Mutating a nanobody against a Caudoviricetes profilin

The starting design was a 112-residue nanobody (VHH) that lay across a helix and neighboring strands of the target, a profilin from an unclassified Caudoviricetes virus. All structures and outcomes here were predicted computationally and were not tested by experiment.

Target sequence: MGEDSQEVQSAVEGSKVKGLNTEVTDNLELFSKHFTMKERNGIIMITHNETGKVVKRAKSTTAIHEWVTRAIVVLKEHYV

Starting nanobody: EVQLVESGGGLVQAGGSLRLSCVASGINLGGLSMAWYRQPPGNERDWVATILFNLTAYADSVKGRFTVSRDNAKNTLYLQMNSLEPEDTATYYCWDDSNDIWGQGTLVTVSS

Computed backbone of the complex, before any changes:
């Protein structure tokens, strides 16, 4: 889950503070159209909506965040 | 147990082609996030390509030359490598990103 405070950090990354905030929101919307994330008994699971297939399980929020980031790269190659 | 076995590596001249295979056992590859990585001699492992369901993505250095695909009936992930160059020399690894399982790798050597 991204942090929506990038508008105040323009000096660090120039104009991409606004672009990053919008991009994070757009990325999470794109992800949620195709995948659902739930936690059960300390395990985070990601399920593909169309097929119902569980495609990732992890206890580590870092591992889940990294998986989501990689999945979004793939999704963005094929969707606007 | 889940196991990934790569094959198809070898010695090839620049401009040539190779097809790598990654056969899975203990799991159905269909729909999973699967990837190819490569480790050039003396360097770190670099991402090459990913397939997630029927969607693919590629590192810029291989776009247009490499194609990742999956045959669900054979439970096999492929990497078709065309227009090979010496900088493509590396050990290529299959990775099941969904289960965090790596294969043992297959060596590709591209001679000039």
């Amino acid at each position: 889950m991204g942090e929506d405070s990038q508008e105040v950090q323009s000096a660090v990354e120039g104009s991409k503070v606004k672009g990053l905030n919008t991009e994070v929101t757009d990325n999470l919307e794109l992800f949620s159209k195709h995948f659902t994330m739930k936690e059960r008994n300390g395990i985070i699971m990601i399920t593909h909506n169309e097929t119902g297939k569980v495609v990732k399980r992890a206890k580590s929020t870092t591992a889940i965040h990294e998986w989501v980031t990689r999945a979004i790269v793939v999704l963005k190659e094929h969707y606007v | 147990e889940v196991q990934l076995v790569e094959s198809g590596g070898g010695l090839v001249q620049a401009g040539g082609s190779l097809r790598l295979s990654c056969v899975a056992s203990g799991i159905n590859l269909g729909g999973l996030s699967m990837a190819w990585y490569r480790q050039p001699p003396g360097n770190e492992r670099d991402w090459v390509a990913t397939i997630l369901f029927n969607l693919t993505a590629y590192a810029d250095s291989v776009k247009g030359r490499f194609t990742v695909s999956r045959d669900n009936a054979k439970n096999t992930l492929y990497l078709q490598m065309n227009s090979l160059e010496p900088e493509d020399t590396a050990t290529y690894y299959c990775w099941d990103d969904s289960n965090d399982i790596w294969g043992q790798g297959t060596l590709v050597t591209v001679s000039s």

Residues were numbered sequentially along each chain, not by an antibody scheme. In CDR1, binder Gly30 made a backbone hydrogen bond to target Lys53, Leu32 touched Lys53 and Val55, and Ser33 met Trp67. In CDR2, binder Leu52 and Phe53 covered a largely nonpolar patch of target Phe35, His48, Val55 and Ala71, while Thr50, Leu55, Thr56 and Ala57 followed the helix at Val74 and His78. In CDR3, binder Trp95, Asp97 and Ser98 engaged target Val55, Lys56, Trp67 and Arg70. Framework Lys63 formed a salt bridge with target Glu77.

Each mutant was built on, and compared with, the best design so far, called the template.

1. W95F changed the CDR3 tryptophan that rested against target Arg70. The predicted interaction lost strength against the template. Phe95 found no steady partner and binder Leu32 left target Lys53, although binder Asp100 gained a salt bridge to target Lys56. The broad indole probably offered the arginine a surface that a smaller ring could not.

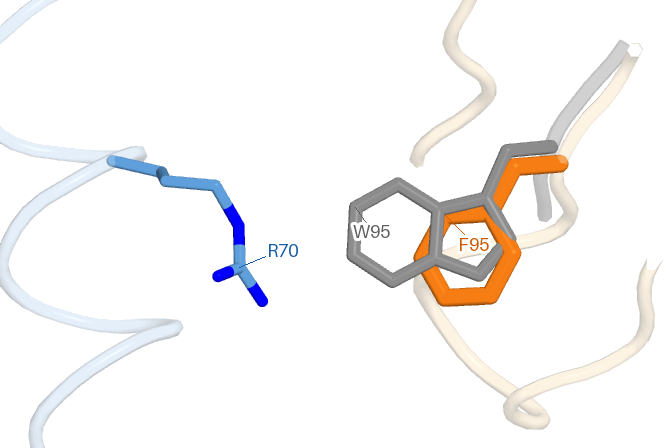
W95F beside target Arg70, with the old side chain in gray, the new one in orange and the target in blue. Here and below, any dashes link polar atoms that lie close in one sampled model; the description keeps to bonds found in a majority of the models.

2. L52R/F53M altered adjacent CDR2 residues: Leu52 touched target Phe35 and Ala71, and Phe53 touched Phe35, His48 and Val55. If these mutations were made, binding would probably be severely compromised. No reliable bound arrangement emerged. Burying an arginine's charge in a nonpolar patch was a plausible cause, but its effect was not separated from the methionine's.

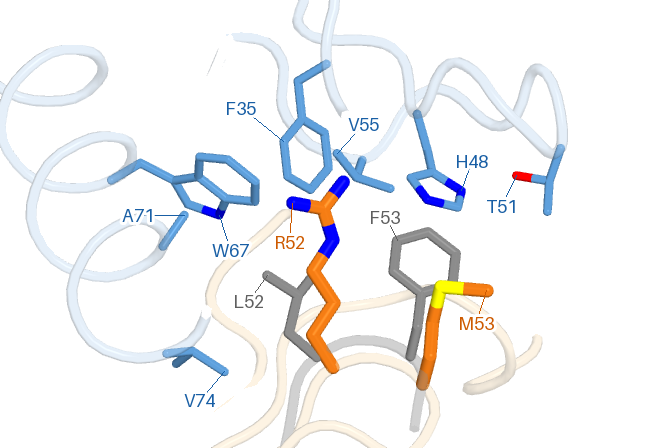
L52R/F53M laid onto the template's pose, among target Phe35, His48, Val55 and Ala71.

3. G31W/D97Y replaced a CDR1 glycine that grazed target Lys53 and Val55, and a CDR3 aspartate that paired with Arg70, touched Trp67 and made a backbone hydrogen bond to Lys56. The mutant was expected to show far weaker binding than the template, and could not be placed with confidence. Either crowding at position 31 or the loss of a negative charge beside basic target residues could have been responsible.

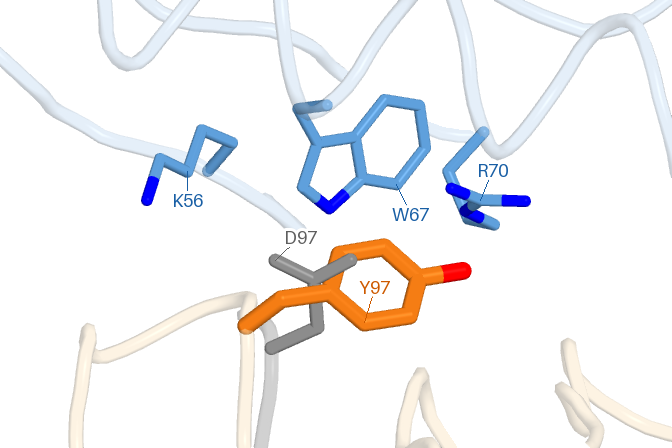
D97Y with target Lys56, Trp67 and Arg70.

4. L55F/W95R exchanged the CDR2 leucine lying against target His78 and the tryptophan lying against Arg70. The computed affinity trailed that of the template by a wide margin, and the binding mode was uncertain. Arg95 would have brought a positive charge toward target Arg70, suggesting repulsion, though the phenylalanine may also have contributed.

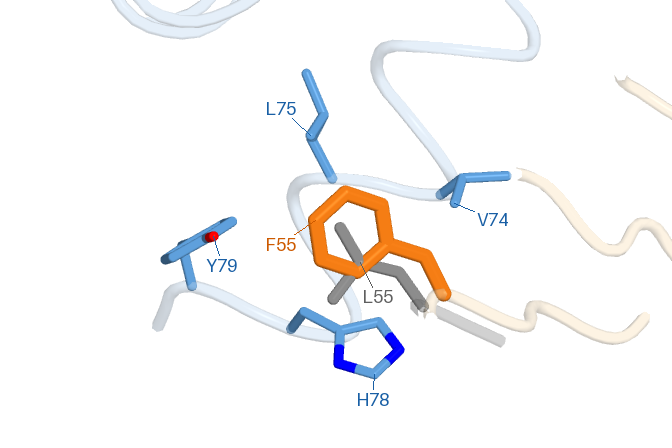
L55F with target Val74, Leu75, His78 and Tyr79.

5. G31P/A57G changed the glycine at the edge of target Lys53 and Val55, and the CDR2 alanine that touched Val74. The modelled interaction lost much of the template's strength, with no dependable pose to inspect. Proline restricts a backbone, whereas glycine loosens it and here removed a contacting methyl group. Either change might have disturbed its loop.

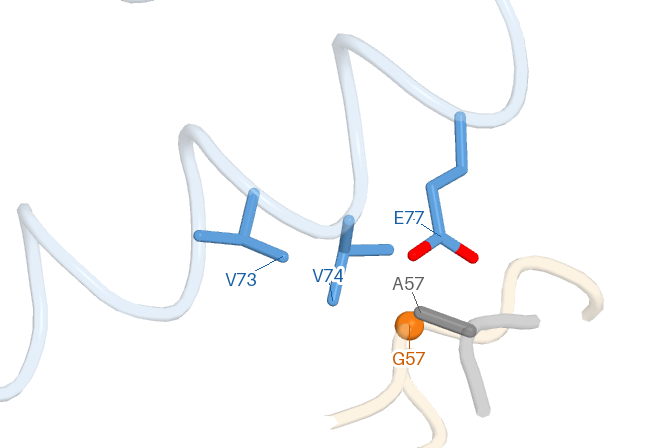
A57G with target Val73, Val74 and Glu77.

6. L29I/F53L combined a mutation at CDR1 Leu29, which had no steady target contact, with one at Phe53, which met target Phe35, His48 and Val55. With these mutations, binding was predicted to improve. Ile29 likewise stayed off the target, while Leu53 kept Phe35 and His48 but gave up Val55. The contacts did not explain the gain. Leucine may have fitted the patch more comfortably, or isoleucine may have helped shape CDR1. This mutant became the template.

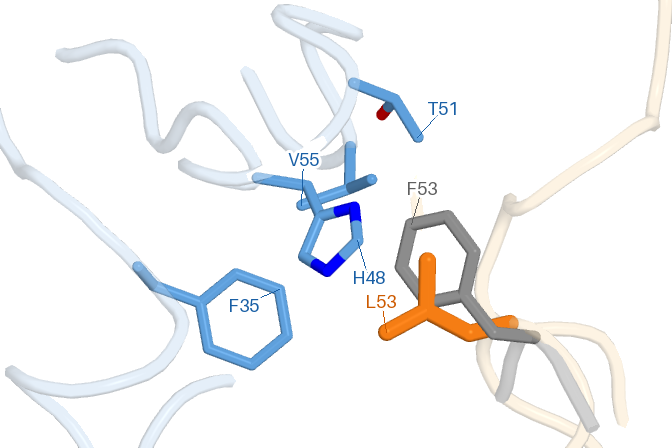
F53L with target Phe35, His48, Thr51 and Val55.

7. S33L replaced the small, polar CDR1 residue that touched target Trp67. The mutant was expected to show stronger binding than the template. Leu33 reached both Trp67 and Arg70, and binder Leu53 picked up target Val55. Binder Asp97 traded its backbone hydrogen bond to target Lys56 for a salt bridge and left Trp67, while Ser98 lost its hydrogen bond to the Val55 backbone. Nonpolar contact with the indole and the arginine's aliphatic stem probably outweighed those losses. The template now carried L29I/S33L/F53L.

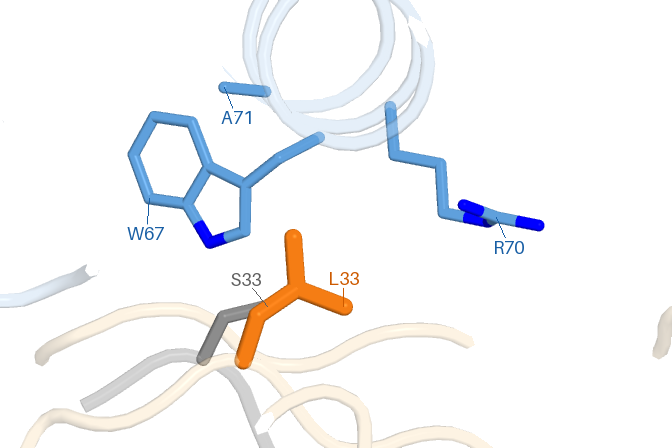
S33L with target Trp67, Arg70 and Ala71.

8. T50S/L53P changed Thr50, which sat against target Val74, and Leu53, which spanned Phe35, His48 and Val55. The predicted affinity fell far below that of the template. Ser50 only brushed Val74, Pro53 retained just His48, and binder Asp97 lost its salt bridge to target Lys56. Binder Leu33, Leu52 and Leu55 gained target Ala71, Val74 and Tyr79, respectively, without making up the difference. Both mutations removed nonpolar surface, and proline may also have strained CDR2.

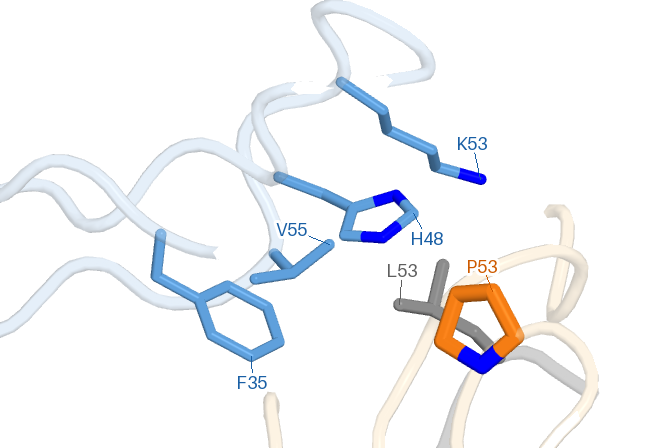
L53P with target Phe35, His48, Lys53 and Val55.

9. L33V/A57V put valine in place of both the leucine against target Trp67 and Arg70 and the alanine against Val74. The computed interaction was much weaker than the template's, and no trustworthy complex resulted. Valine might have been too short at position 33 or too bulky at 57; this pair alone could not tell which.

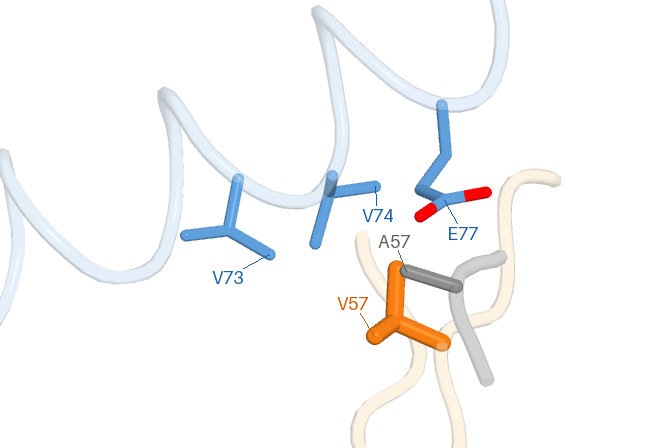
A57V with target Val73, Val74 and Glu77.

10. L32W enlarged the CDR1 residue that touched target Val55. If this mutation were made, binding would probably be about unchanged. Trp32 kept Val55 and added Val54. The position seemed to have room for a large ring but to gain little from it, so the template kept Leu32.

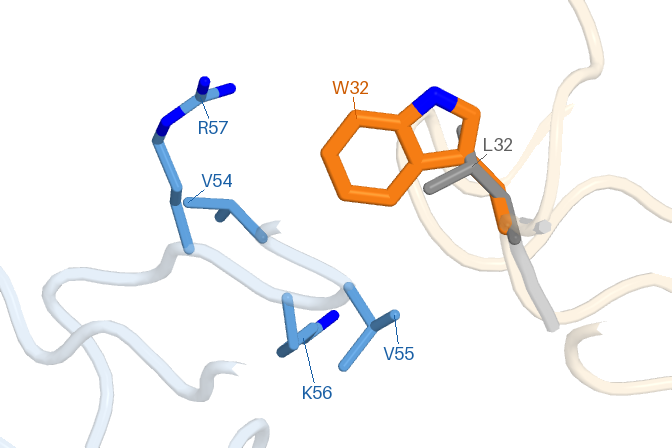
L32W with target Val54, Val55, Lys56 and Arg57.

11. L33V, this time alone, shortened the side chain spanning target Trp67 and Arg70. The mutant was predicted to bind far more weakly than the template. Val33 held Trp67 but no longer reached Arg70. Binder Leu32 lost target Val55 and binder Leu53 lost Phe35, although Ser98 recovered its hydrogen bond to the Val55 backbone. A nonpolar side chain was apparently not enough without leucine's reach and shape. This mutation could by itself have accounted for the result of mutant 9.

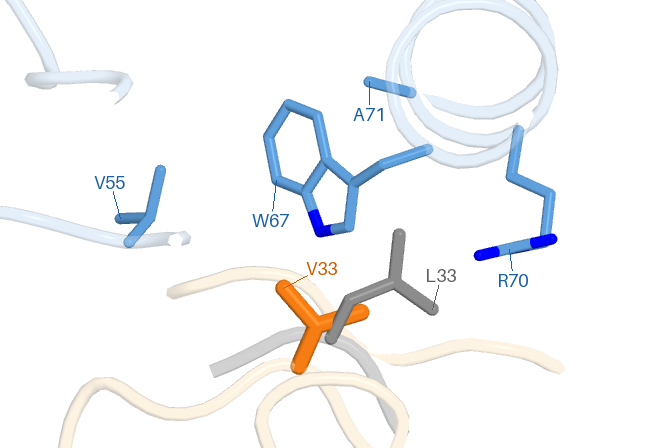
L33V with target Val55, Trp67, Arg70 and Ala71.

12. S98K changed a CDR3 serine that made only glancing contact with target Lys56. The modelled affinity trailed the template's badly. Lys98 had no steady partner, and binder Leu32 lost target Val55, while Leu55 gained Tyr79. Repulsion between the new lysine and target Lys56 was a likely reason.

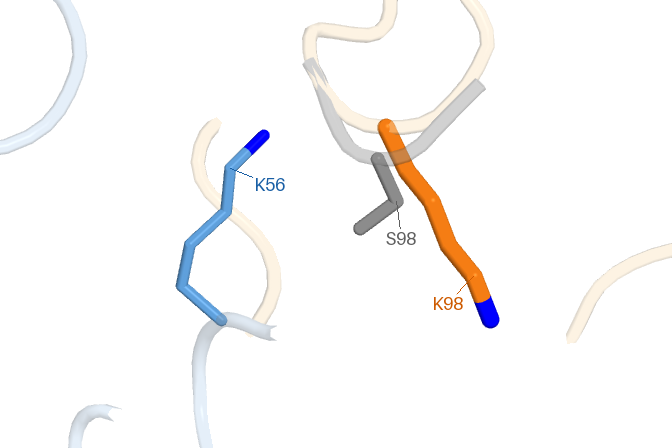
S98K beside target Lys56.

13. L55H placed a polar ring where binder Leu55 met target His78. The predicted interaction lost strength against the template. His55 touched Val74, Leu75 and Tyr79 and hydrogen-bonded to the Leu75 backbone. Binder Asn28 gained hydrogen bonds to target Lys53, and Leu33 reached Ala71. However, the binder lost the Thr56 backbone bond to His78, the Lys63 salt bridge to Glu77 and the Leu53 contact with Val55. The ring seemed to have shifted CDR2 at the expense of more useful interactions.

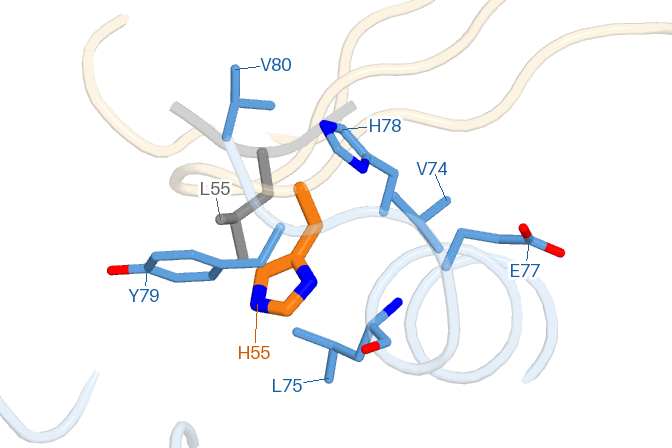
L55H with target Val74, Leu75, Glu77, His78 and Tyr79.

14. L55W/T56S altered two binder residues that engaged target His78, Leu55 by nonpolar contact and Thr56 by a backbone hydrogen bond. With this pair, binding was expected to be compromised. Trp55 spread over target His34, Phe35, Leu75, His78 and Tyr79, and binder Ala57 reached Glu77. Ser56 only skimmed Val74 and Glu77, and the hydrogen bond was gone. Since serine has the same backbone groups as threonine, the loop had probably moved, though either mutation could have moved it.

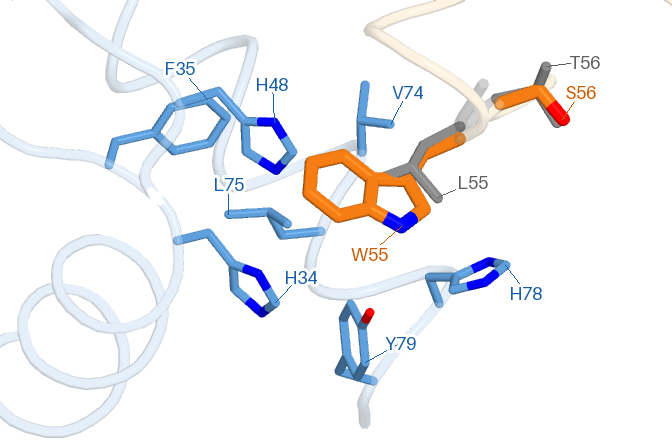
L55W/T56S with target His34, Phe35, Leu75, His78 and Tyr79.

15. L33M/L55F replaced the leucine against target Trp67 and Arg70 and the leucine against His78. The mutant was predicted to show weaker binding than the template. Met33 added Ala71, and Phe55 added His34, Leu75 and Tyr79. Binder Leu32 gained target Lys53 and Ala57 gained Glu77, but Leu53 left Val55, and Asp97 swapped its Lys56 salt bridge for a backbone hydrogen bond. The Thr56 bond to His78 disappeared again, as in mutants 13 and 14. That pattern pointed toward the ring at position 55, without clearing the methionine.

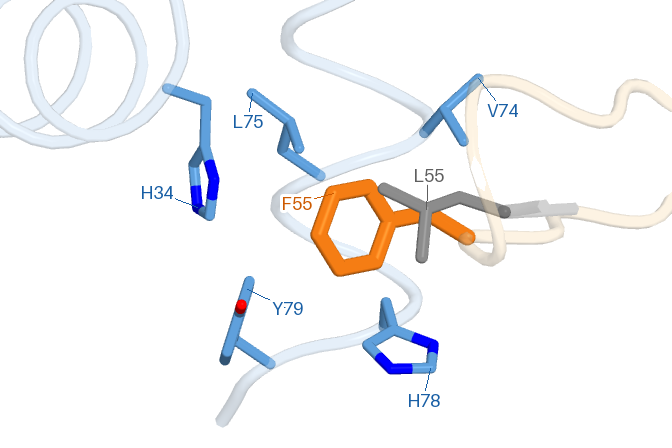
L55F with target His34, Val74, Leu75, His78 and Tyr79.

16. L53Y put an aromatic side chain where binder Leu53 touched target Phe35, His48 and Val55. The computed affinity trailed that of the template. Tyr53 kept His48 and reached Thr51, but lost Phe35 and Val55. Binder Leu33 gained target Ala71, while Asp97 regained Trp67 and its backbone bond to Lys56 at the cost of the salt bridge. The longer, hydroxyl-tipped ring probably could not settle into the nonpolar patch.

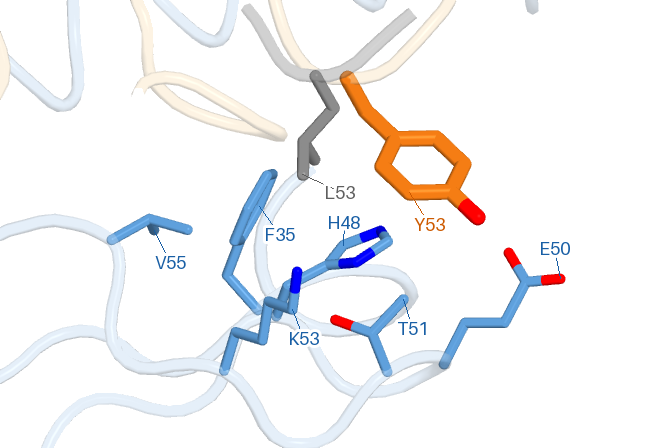
L53Y with target Phe35, His48, Thr51 and Val55.

The best design overall was mutant 7, carrying L29I/S33L/F53L. It had a confidently modelled interface and was predicted to bind far better than the starting nanobody.

Final nanobody: EVQLVESGGGLVQAGGSLRLSCVASGINIGGLLMAWYRQPPGNERDWVATILLNLTAYADSVKGRFTVSRDNAKNTLYLQMNSLEPEDTATYYCWDDSNDIWGQGTLVTVSS

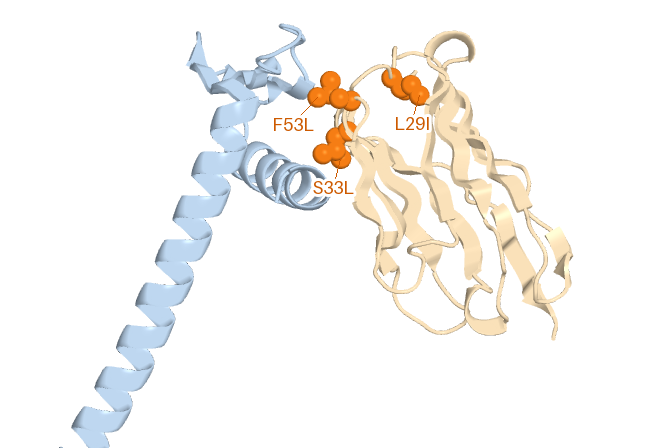
The final complex, with the target in pale blue, the binder in pale orange and the L29I/S33L/F53L side chains as orange spheres.

For this target, the predictions favored a nonpolar core of well-fitted, medium-sized side chains. Binder Leu33 spanned target Trp67 and Arg70, Leu52 met Phe35, Trp67 and Ala71, and Leu53 covered Phe35, His48 and Val55. The broad ring of binder Trp95 suited target Arg70, and position 32 accepted leucine or tryptophan against Val55. Along the helix, the favored arrangement kept binder Thr50 and Ala57 on target Val74 and Leu55 on His78. Polar anchors surrounded this core: backbone hydrogen bonds from binder Gly30 to target Lys53 and Thr56 to His78, and salt bridges from binder Lys63 to target Glu77 and Asp97 to Lys56.

The predictions disfavored valine at binder position 33, tyrosine at 53, phenylalanine at 95, lysine at 98 near target Lys56, and every mutant with a ring at 55. Arginine at 52 or 95, proline at 31 or 53, tryptophan at 31 and tyrosine at 97 also looked best avoided, though they were tried only in pairs. Touching more of the target did not raise predicted affinity when the core contacts or polar anchors were given up in exchange.